Substitutions in a minibinder against a C_GCAxxG_C_C family protein

The site on this target, a C_GCAxxG_C_C family protein from Eubacteriales, poses a problem of mixed chemistry. Its largely helical surface sets aliphatic and aromatic side chains among charged and polar ones, and a binder must cover it while paying for the water it displaces. Every structure and outcome here reflects a computed view of the interface, and none is a laboratory measurement.

Target sequence: MSEREKTAVRLFASGVNCAQAVLMTYADIAGLTQEQAARVACGLGGGIGRLRDNCGAFSSAVMLCAALEGADGAKPEHRPQTYARVQRVYRAFIARNGSICCAELLGREKKPESPTPDARTNAYYSSRPCAKIIRMTCKIIDEMLAENAAGQED

Starting binder, 75 residues: NMPSKKETEEYKAILRQFLKDLTKATPETLIKIKRAYYKIYRKNKKAKALEELMTTVMTQIILLAGLIGVSYKPD

The two are predicted to dock like this:
Amino acid sequence: MSEREKTAVRLFASGVNCAQAVLMTYADIAGLTQEQAARVACGLGGGIGRLRDNCGAFSSAVMLCAALEGADGAKPEHRPQTYARVQRVYRAFIARNGSICCAELLGREKKPESPTPDARTNAYYSSRPCAKIIRMTCKIIDEMLAENAAGQED
Amino acid sequence: NMPSKKETEEYKAILRQFLKDLTKATPETLIKIKRAYYKIYRKNKKAKALEELMTTVMTQIILLAGLIGVSYKPD
């Protein structure tokens, strides 16, 4: 397990959601403070606010695609490269985890749930794939960082 | 250096038992599991057949250490 993976798991253990764990772990890459990363990622947890749609870890990886070396998401001319990175993240995420949908990853019906987060207990952490998915998302991001340093294109 | 097929299955059984014990861990039991885990890890860190299960156990140790306030320190 890499240092990034350990950091993301420790953040998740501290009570942040899966989107926050990933984005906060890579806040340096995104040019964000820890507080800024926590703020902007907050609504993406629980598969977008417990709608059980797109996984928050995946959503944070998508946000990072515009901030990886060689692209600036504030520049319109960099959008094709950002979208190419998003599609690579998507393919890698599917290959590792089988779905980008929170409900599917949890083995639940896709429907809105209460906005109240579940309690963080031993059972919460032991029964969910979320920590594994967070680690796999870190691996995907690290692979893209290594490829960007080598100058590879998608 | 690599564990035999028989040793691999023995280590898997021990690691699966750690996962069961971690579901109800206290600070004391977590410390004991962590120590035993690192003995297995140091002997087997290159063993691909054990890698996923060892990583799963490590992840649970870190999560529960955060939840119950026990400091995580790898050996």

Each mutant is made from and compared with the incumbent, the best design so far.

1. The first mutant has phenylalanine in place of Gln60, a residue on binder helix 3 that hydrogen-bonds to the backbone of target Tyr125. This variant is predicted to lose a great deal of affinity, and the starting design remains the incumbent. No reliable bound arrangement emerges, so the cause can only be inferred: the ring cannot supply the hydrogen bond and may fit poorly where the slender glutamine sits.

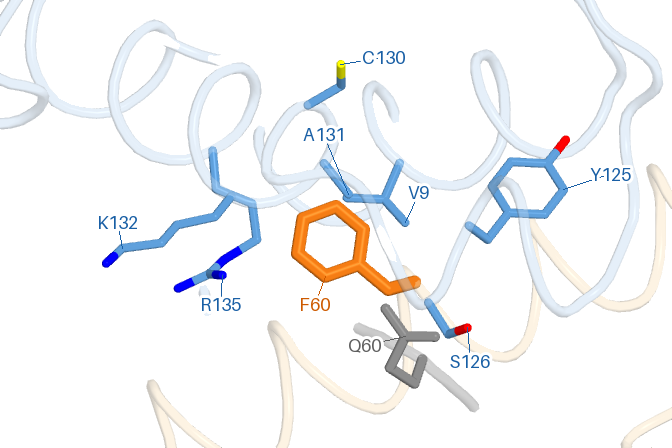
Phenylalanine (orange) in place of binder Gln60 (gray), laid onto the earlier pose, with target residues including Tyr125 and Ser126 in blue. The close-ups each come from a single predicted structure, whose polar contacts are dashed; the description keeps to bonds found in a majority of the models.

2. Arginine goes in place of Leu67, which lies on helix 3 against target Thr121, Asn122 and Tyr125. With this substitution, predicted binding weakens. Arg67 hydrogen-bonds to Asn122 and still meets Tyr125, but it leaves Thr121, and binder Leu64 comes away from Asn122. The new bond probably does not repay the lost packing, and leucine stays.

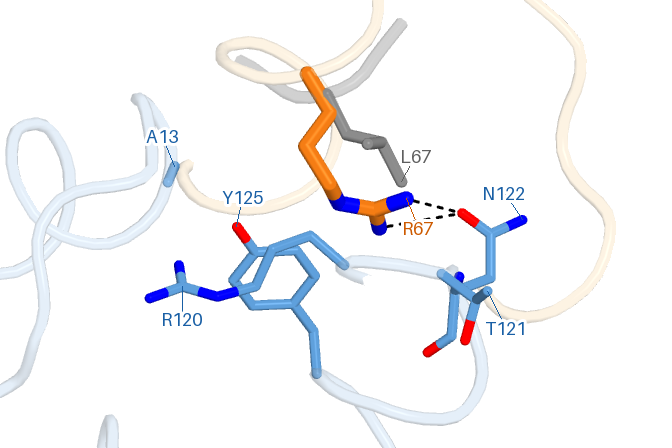
Arginine in place of binder Leu67, with target Thr121, Asn122 and Tyr125.

3. This mutant carries isoleucine in place of Thr59, a helix 3 residue resting on target Val9 and Arg135. The computed consequence is greatly weakened binding, so threonine is kept. The binder cannot be placed on the target with confidence. Both side chains are beta-branched, which suggests that the added bulk or the missing hydroxyl is responsible.

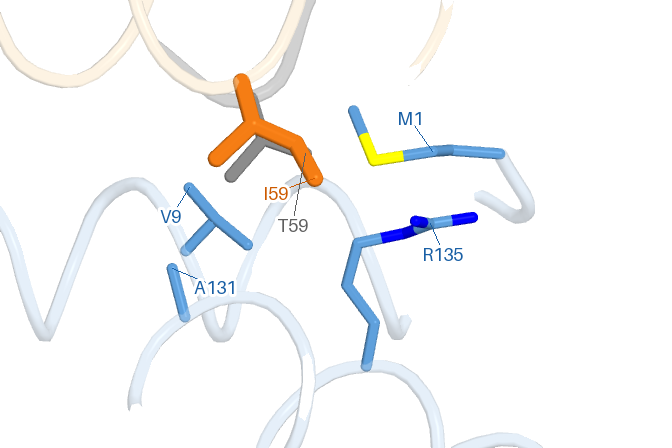
Isoleucine in place of binder Thr59, with target Val9, Ala131 and Arg135.

4. Lysine goes in place of Tyr72, a binder loop residue that lies against target Arg10. Judged against the incumbent, this mutant's modelled hold on the target is far looser, and it is dropped. There is no trustworthy pose to inspect, but repulsion between lysine and the positively charged arginine is a plausible cause.

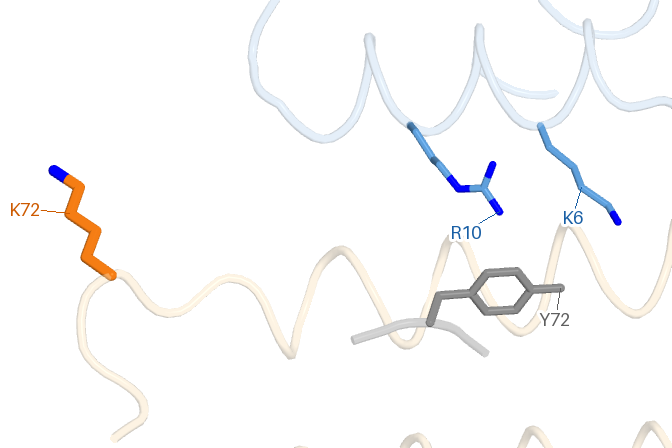
Lysine in place of binder Tyr72, laid onto the earlier pose, with target Lys6 and Arg10.

5. The substitution is aspartate in place of Thr55, which from helix 3 only grazes target Met1 and Arg135. With the incumbent as the baseline, it greatly raises predicted affinity, and the mutant becomes the incumbent. Asp55 forms a salt bridge with Arg135, hydrogen-bonds to the Met1 backbone and packs against both residues. These gains appear to outweigh the like charge of nearby target Glu5.

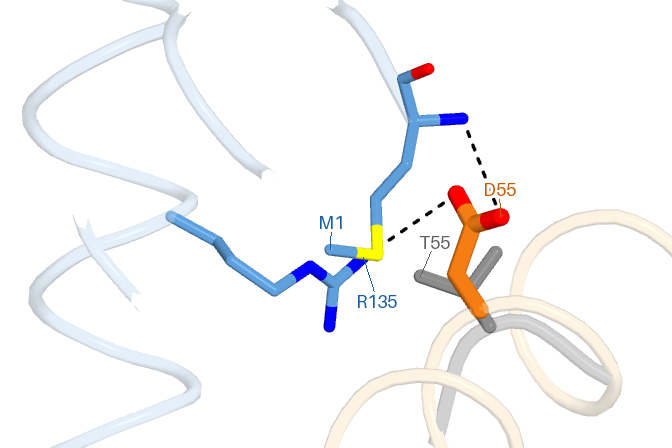
Aspartate in place of binder Thr55, with target Met1 and Arg135.

6. Valine goes in place of Gln60, which in this incumbent just brushes target Tyr125 and Ser126. Modelled against the target, the mutant shows a large loss in affinity and is set aside. Val60 makes no lasting target contact, and the backbone hydrogen bond between binder Thr23 and target Asn122 disappears. Since phenylalanine also fares badly, the polar glutamine may help seat the binder in a way its light contacts understate.

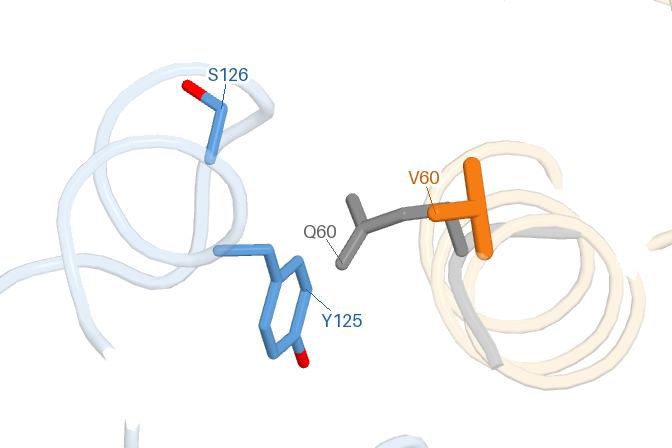
Valine in place of binder Gln60, with target Tyr125 and Ser126.

7. This mutant has aspartate in place of Tyr72, the loop residue leaning on target Arg10. The variant is predicted to gain affinity and takes over as the incumbent, carrying Asp55 with it. A salt bridge to Arg10 replaces the ring's packing. Together with the lysine result, this suggests that position 72 responds to charge, with an acid best suited to the arginine opposite.

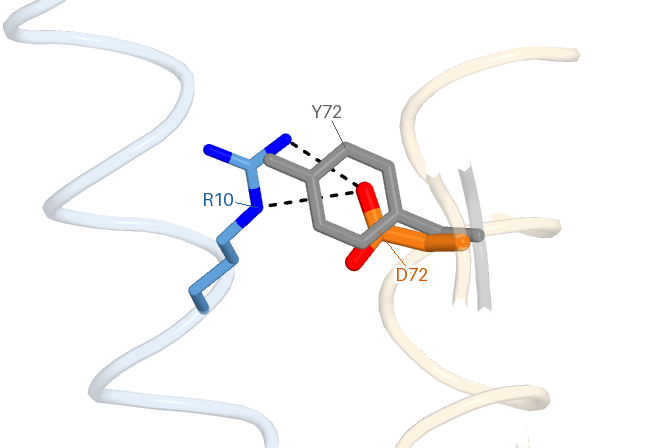
Aspartate in place of binder Tyr72, with target Arg10.

8. Tyrosine goes in place of Leu63, which projects from helix 3 into a hydrophobic patch of target Val9, Phe12, Ala13, Tyr125 and Ala131. With this substitution, computed binding weakens sharply, and leucine stays. Tyr63 keeps all those neighbours and adds a hydrogen bond to the Ala131 backbone, so the contacts do not explain the loss. The larger, rigid ring may crowd the patch.

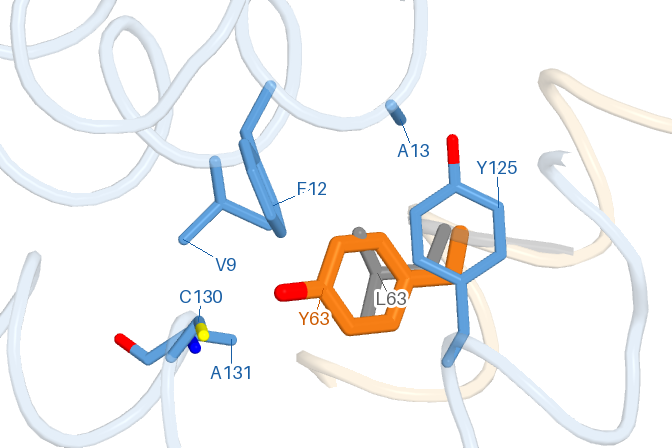
Tyrosine in place of binder Leu63, with target Val9, Phe12, Ala13, Tyr125 and Ala131.

9. The substitution is tyrosine in place of Ile68, a helix 3 residue with no consistent target contact. The predicted consequence is strengthened binding, and Tyr68 joins Asp55 and Asp72 in the incumbent. The tyrosine only skims target Asn122, while binder Leu67 loses its packing against target Tyr125. These changes offer no clear reason for the gain.

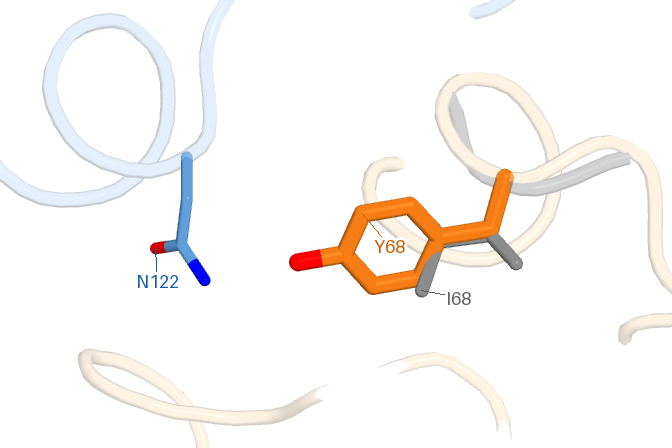
Tyrosine in place of binder Ile68, with target Asn122.

10. Leucine goes in place of Ile62, which sits on helix 3 against target Val9 and Arg10. Judged against the incumbent, the mutant's modelled hold is neither appreciably firmer nor looser, so isoleucine stays. Leu62 keeps Val9 and trades Arg10 for target Lys6, while binder Leu67 regains target Tyr125. The two isomers seem to offer comparable hydrophobic cover.

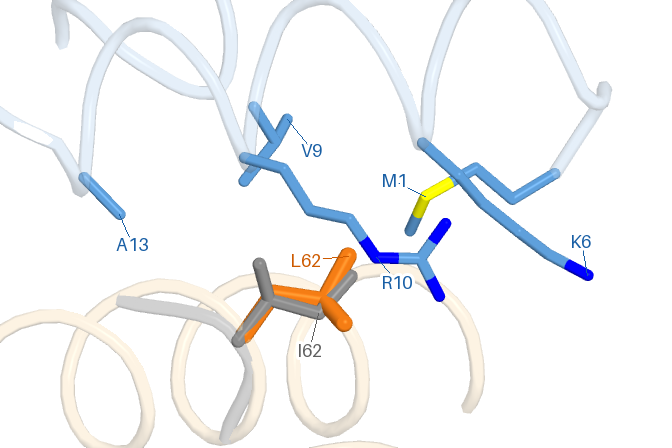
Leucine in place of binder Ile62, with target Lys6, Val9 and Arg10.

11. This mutant carries methionine in place of Leu63, the residue nestled among target Val9, Phe12, Ala13, Tyr125 and Ala131. Relative to the incumbent, the substitution lowers predicted affinity and is not kept. Methionine reaches the same residues, leaving the difference unexplained by contacts. Its flexible, unbranched chain may cost more to immobilize or fill the space less snugly.

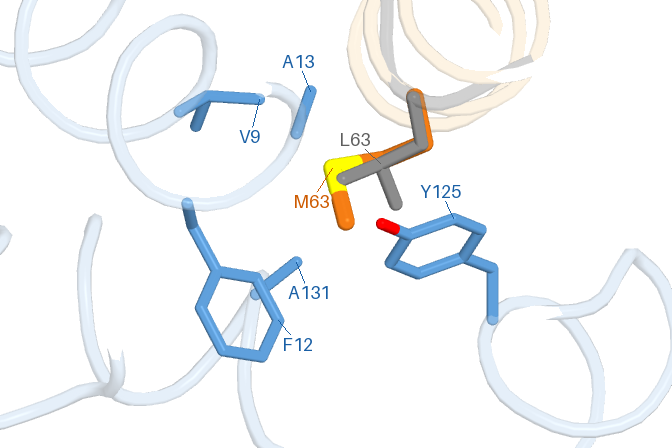
Methionine in place of binder Leu63, with target Val9, Phe12, Ala13, Tyr125 and Ala131.

12. Proline goes in place of Leu63, over the same hydrophobic patch. Modelled against the target, this mutant shows a large loss in affinity and is dropped. Pro63 retains only target Val9 and Tyr125. Binder Thr59 shifts from target Val9 to Ala131, binder Thr23 meets target Ser126, and binder Lys73 approaches the like charge of target Arg10. Proline probably both underfills the patch and distorts helix 3.

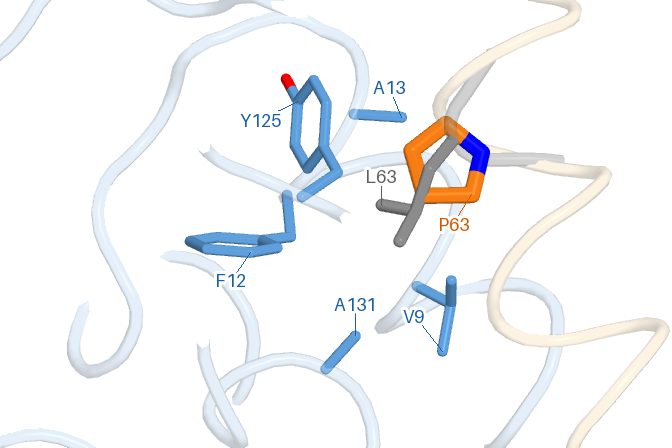
Proline in place of binder Leu63, with target Val9, Phe12, Ala13, Tyr125 and Ala131.

13. The substitution is glutamate in place of Leu63, whose side chain spans the target's hydrophobic patch. This variant is expected to lose affinity, and the incumbent stands. Glu63 stays against target Tyr125 and Ala131 but gives up Val9, Phe12 and Ala13. A carboxylate is costly to strip of water, and this surface likely offers little in return.

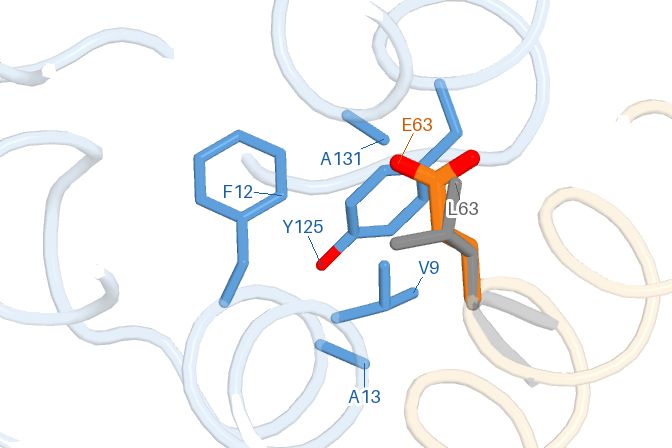
Glutamate in place of binder Leu63, with target Val9, Phe12, Ala13, Tyr125 and Ala131.

14. Lysine goes in place of Leu63, again facing the hydrophobic patch. With this substitution, predicted binding weakens greatly, and leucine is retained. Lys63 hydrogen-bonds to the backbone of target Tyr125 and touches Tyr125 and Ala131, but leaves Val9, Phe12 and Ala13. Elsewhere, binder Leu67 regains Tyr125, binder Glu52 loses its salt bridge to target Arg135, and binder Asp55 is no longer near target Glu5. The patch appears unsuited to either charge.

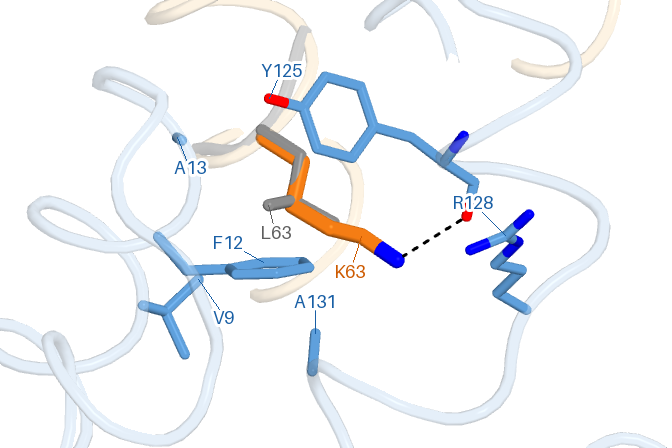
Lysine in place of binder Leu63, with target Val9, Phe12, Ala13, Tyr125 and Ala131.

15. This mutant has leucine in place of Asp55, which sits near target Glu5, pairs with Arg135, and both touches Met1 and hydrogen-bonds to its backbone. The computed consequence is weakened binding, so aspartate stays. Leu55 keeps only the Met1 packing, and binder Glu52 also parts from Arg135, although binder Tyr68 gains a hydrogen bond to target Asn122. As the comparison with threonine suggests, the carboxylate is probably what counts here.

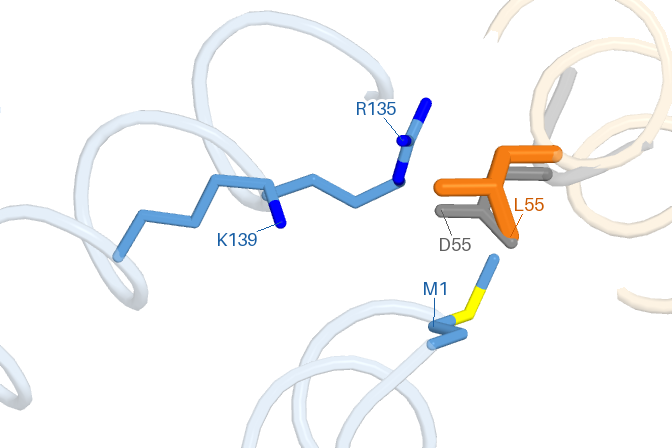
Leucine in place of binder Asp55, with target Met1, Arg135 and Lys139.

16. Glutamine goes in place of Thr23, a helix 1 residue joined to target Asn122 by a backbone hydrogen bond. Judged against the incumbent, the mutant's predicted hold is about as firm, and threonine remains. Gln23 makes the same bond, which presumably depends little on the side chain.

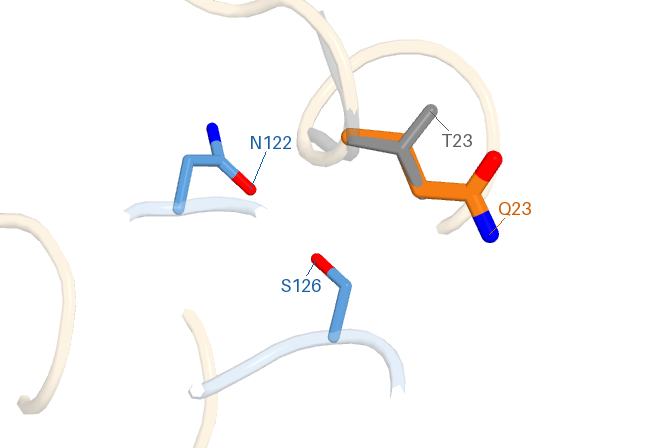
Glutamine in place of binder Thr23, with target Asn122 and Ser126.

17. The substitution is arginine in place of Thr56, a helix 3 residue in marginal contact with target Arg135. It keeps computed affinity near the incumbent's baseline and is not carried forward. Arg56 likewise only grazes Arg135. The salt bridge from binder Glu52 to Arg135 disappears, suggesting that this pairing contributes little on its own.

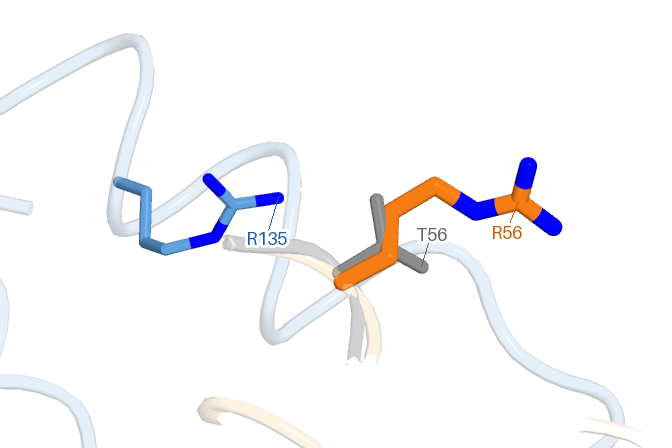
Arginine in place of binder Thr56, with target Arg135.

18. Valine goes in place of Asp72, the loop residue that forms a salt bridge with target Arg10. Modelled against the target, the mutant shows a loss in affinity, and aspartate stays. Val72 scarcely reaches Arg10, while binder Thr23 picks up contact with target Ser126. The missing charge pair is the likely cause, in keeping with the tyrosine and lysine results.

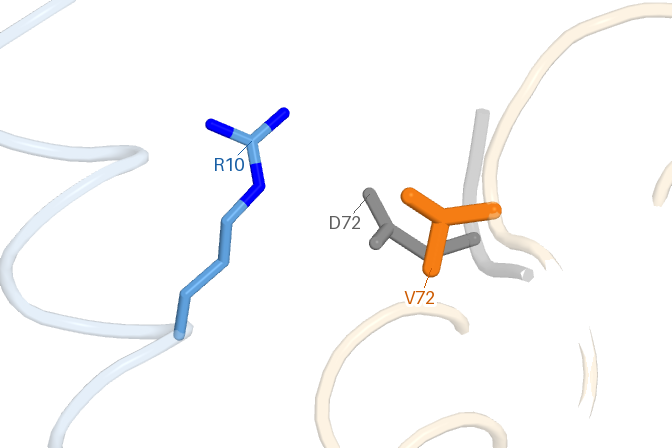
Valine in place of binder Asp72, with target Arg10.

The best design overall is mutant 9, with aspartate in place of Thr55, tyrosine in place of Ile68 and aspartate in place of Tyr72. It is predicted to bind far better than the start, and its interface is modelled with confidence.

Final sequence: NMPSKKETEEYKAILRQFLKDLTKATPETLIKIKRAYYKIYRKNKKAKALEELMDTVMTQIILLAGLYGVSDKPD

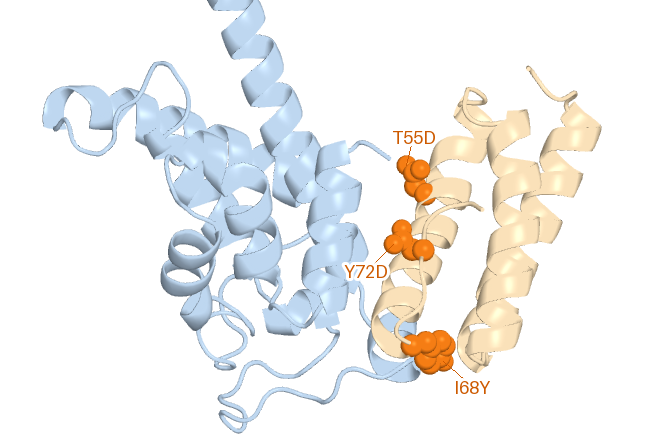
The whole final complex, with the target pale blue, the binder pale orange, and binder Asp55, Tyr68 and Asp72 as orange spheres.

The predictions favor a binder whose helix 3 presents a closely fitted hydrophobic centre, flanked by acids. Position 63 prefers leucine against target Val9, Phe12, Ala13, Tyr125 and Ala131. Around it, isoleucine or leucine serves at 62, leucine is preferred to arginine at 67, and Thr59 and Gln60 are best retained. Aspartate at 55 meets target Arg135 and the Met1 backbone, while aspartate at loop position 72 pairs with target Arg10. Binder Leu22 and Thr23 add backbone hydrogen bonds to target Asn122, and tyrosine is favored at 68 for reasons that remain unclear. Positions 23 and 56 tolerate the substitutions tried.

The predictions argue against tyrosine, methionine, proline or a charge at 63, isoleucine at 59, phenylalanine or valine at 60, a positive charge facing target Arg10, and hydrophobic replacements for either aspartate. They also disfavor trading well-fitted hydrophobic packing for an extra hydrogen bond.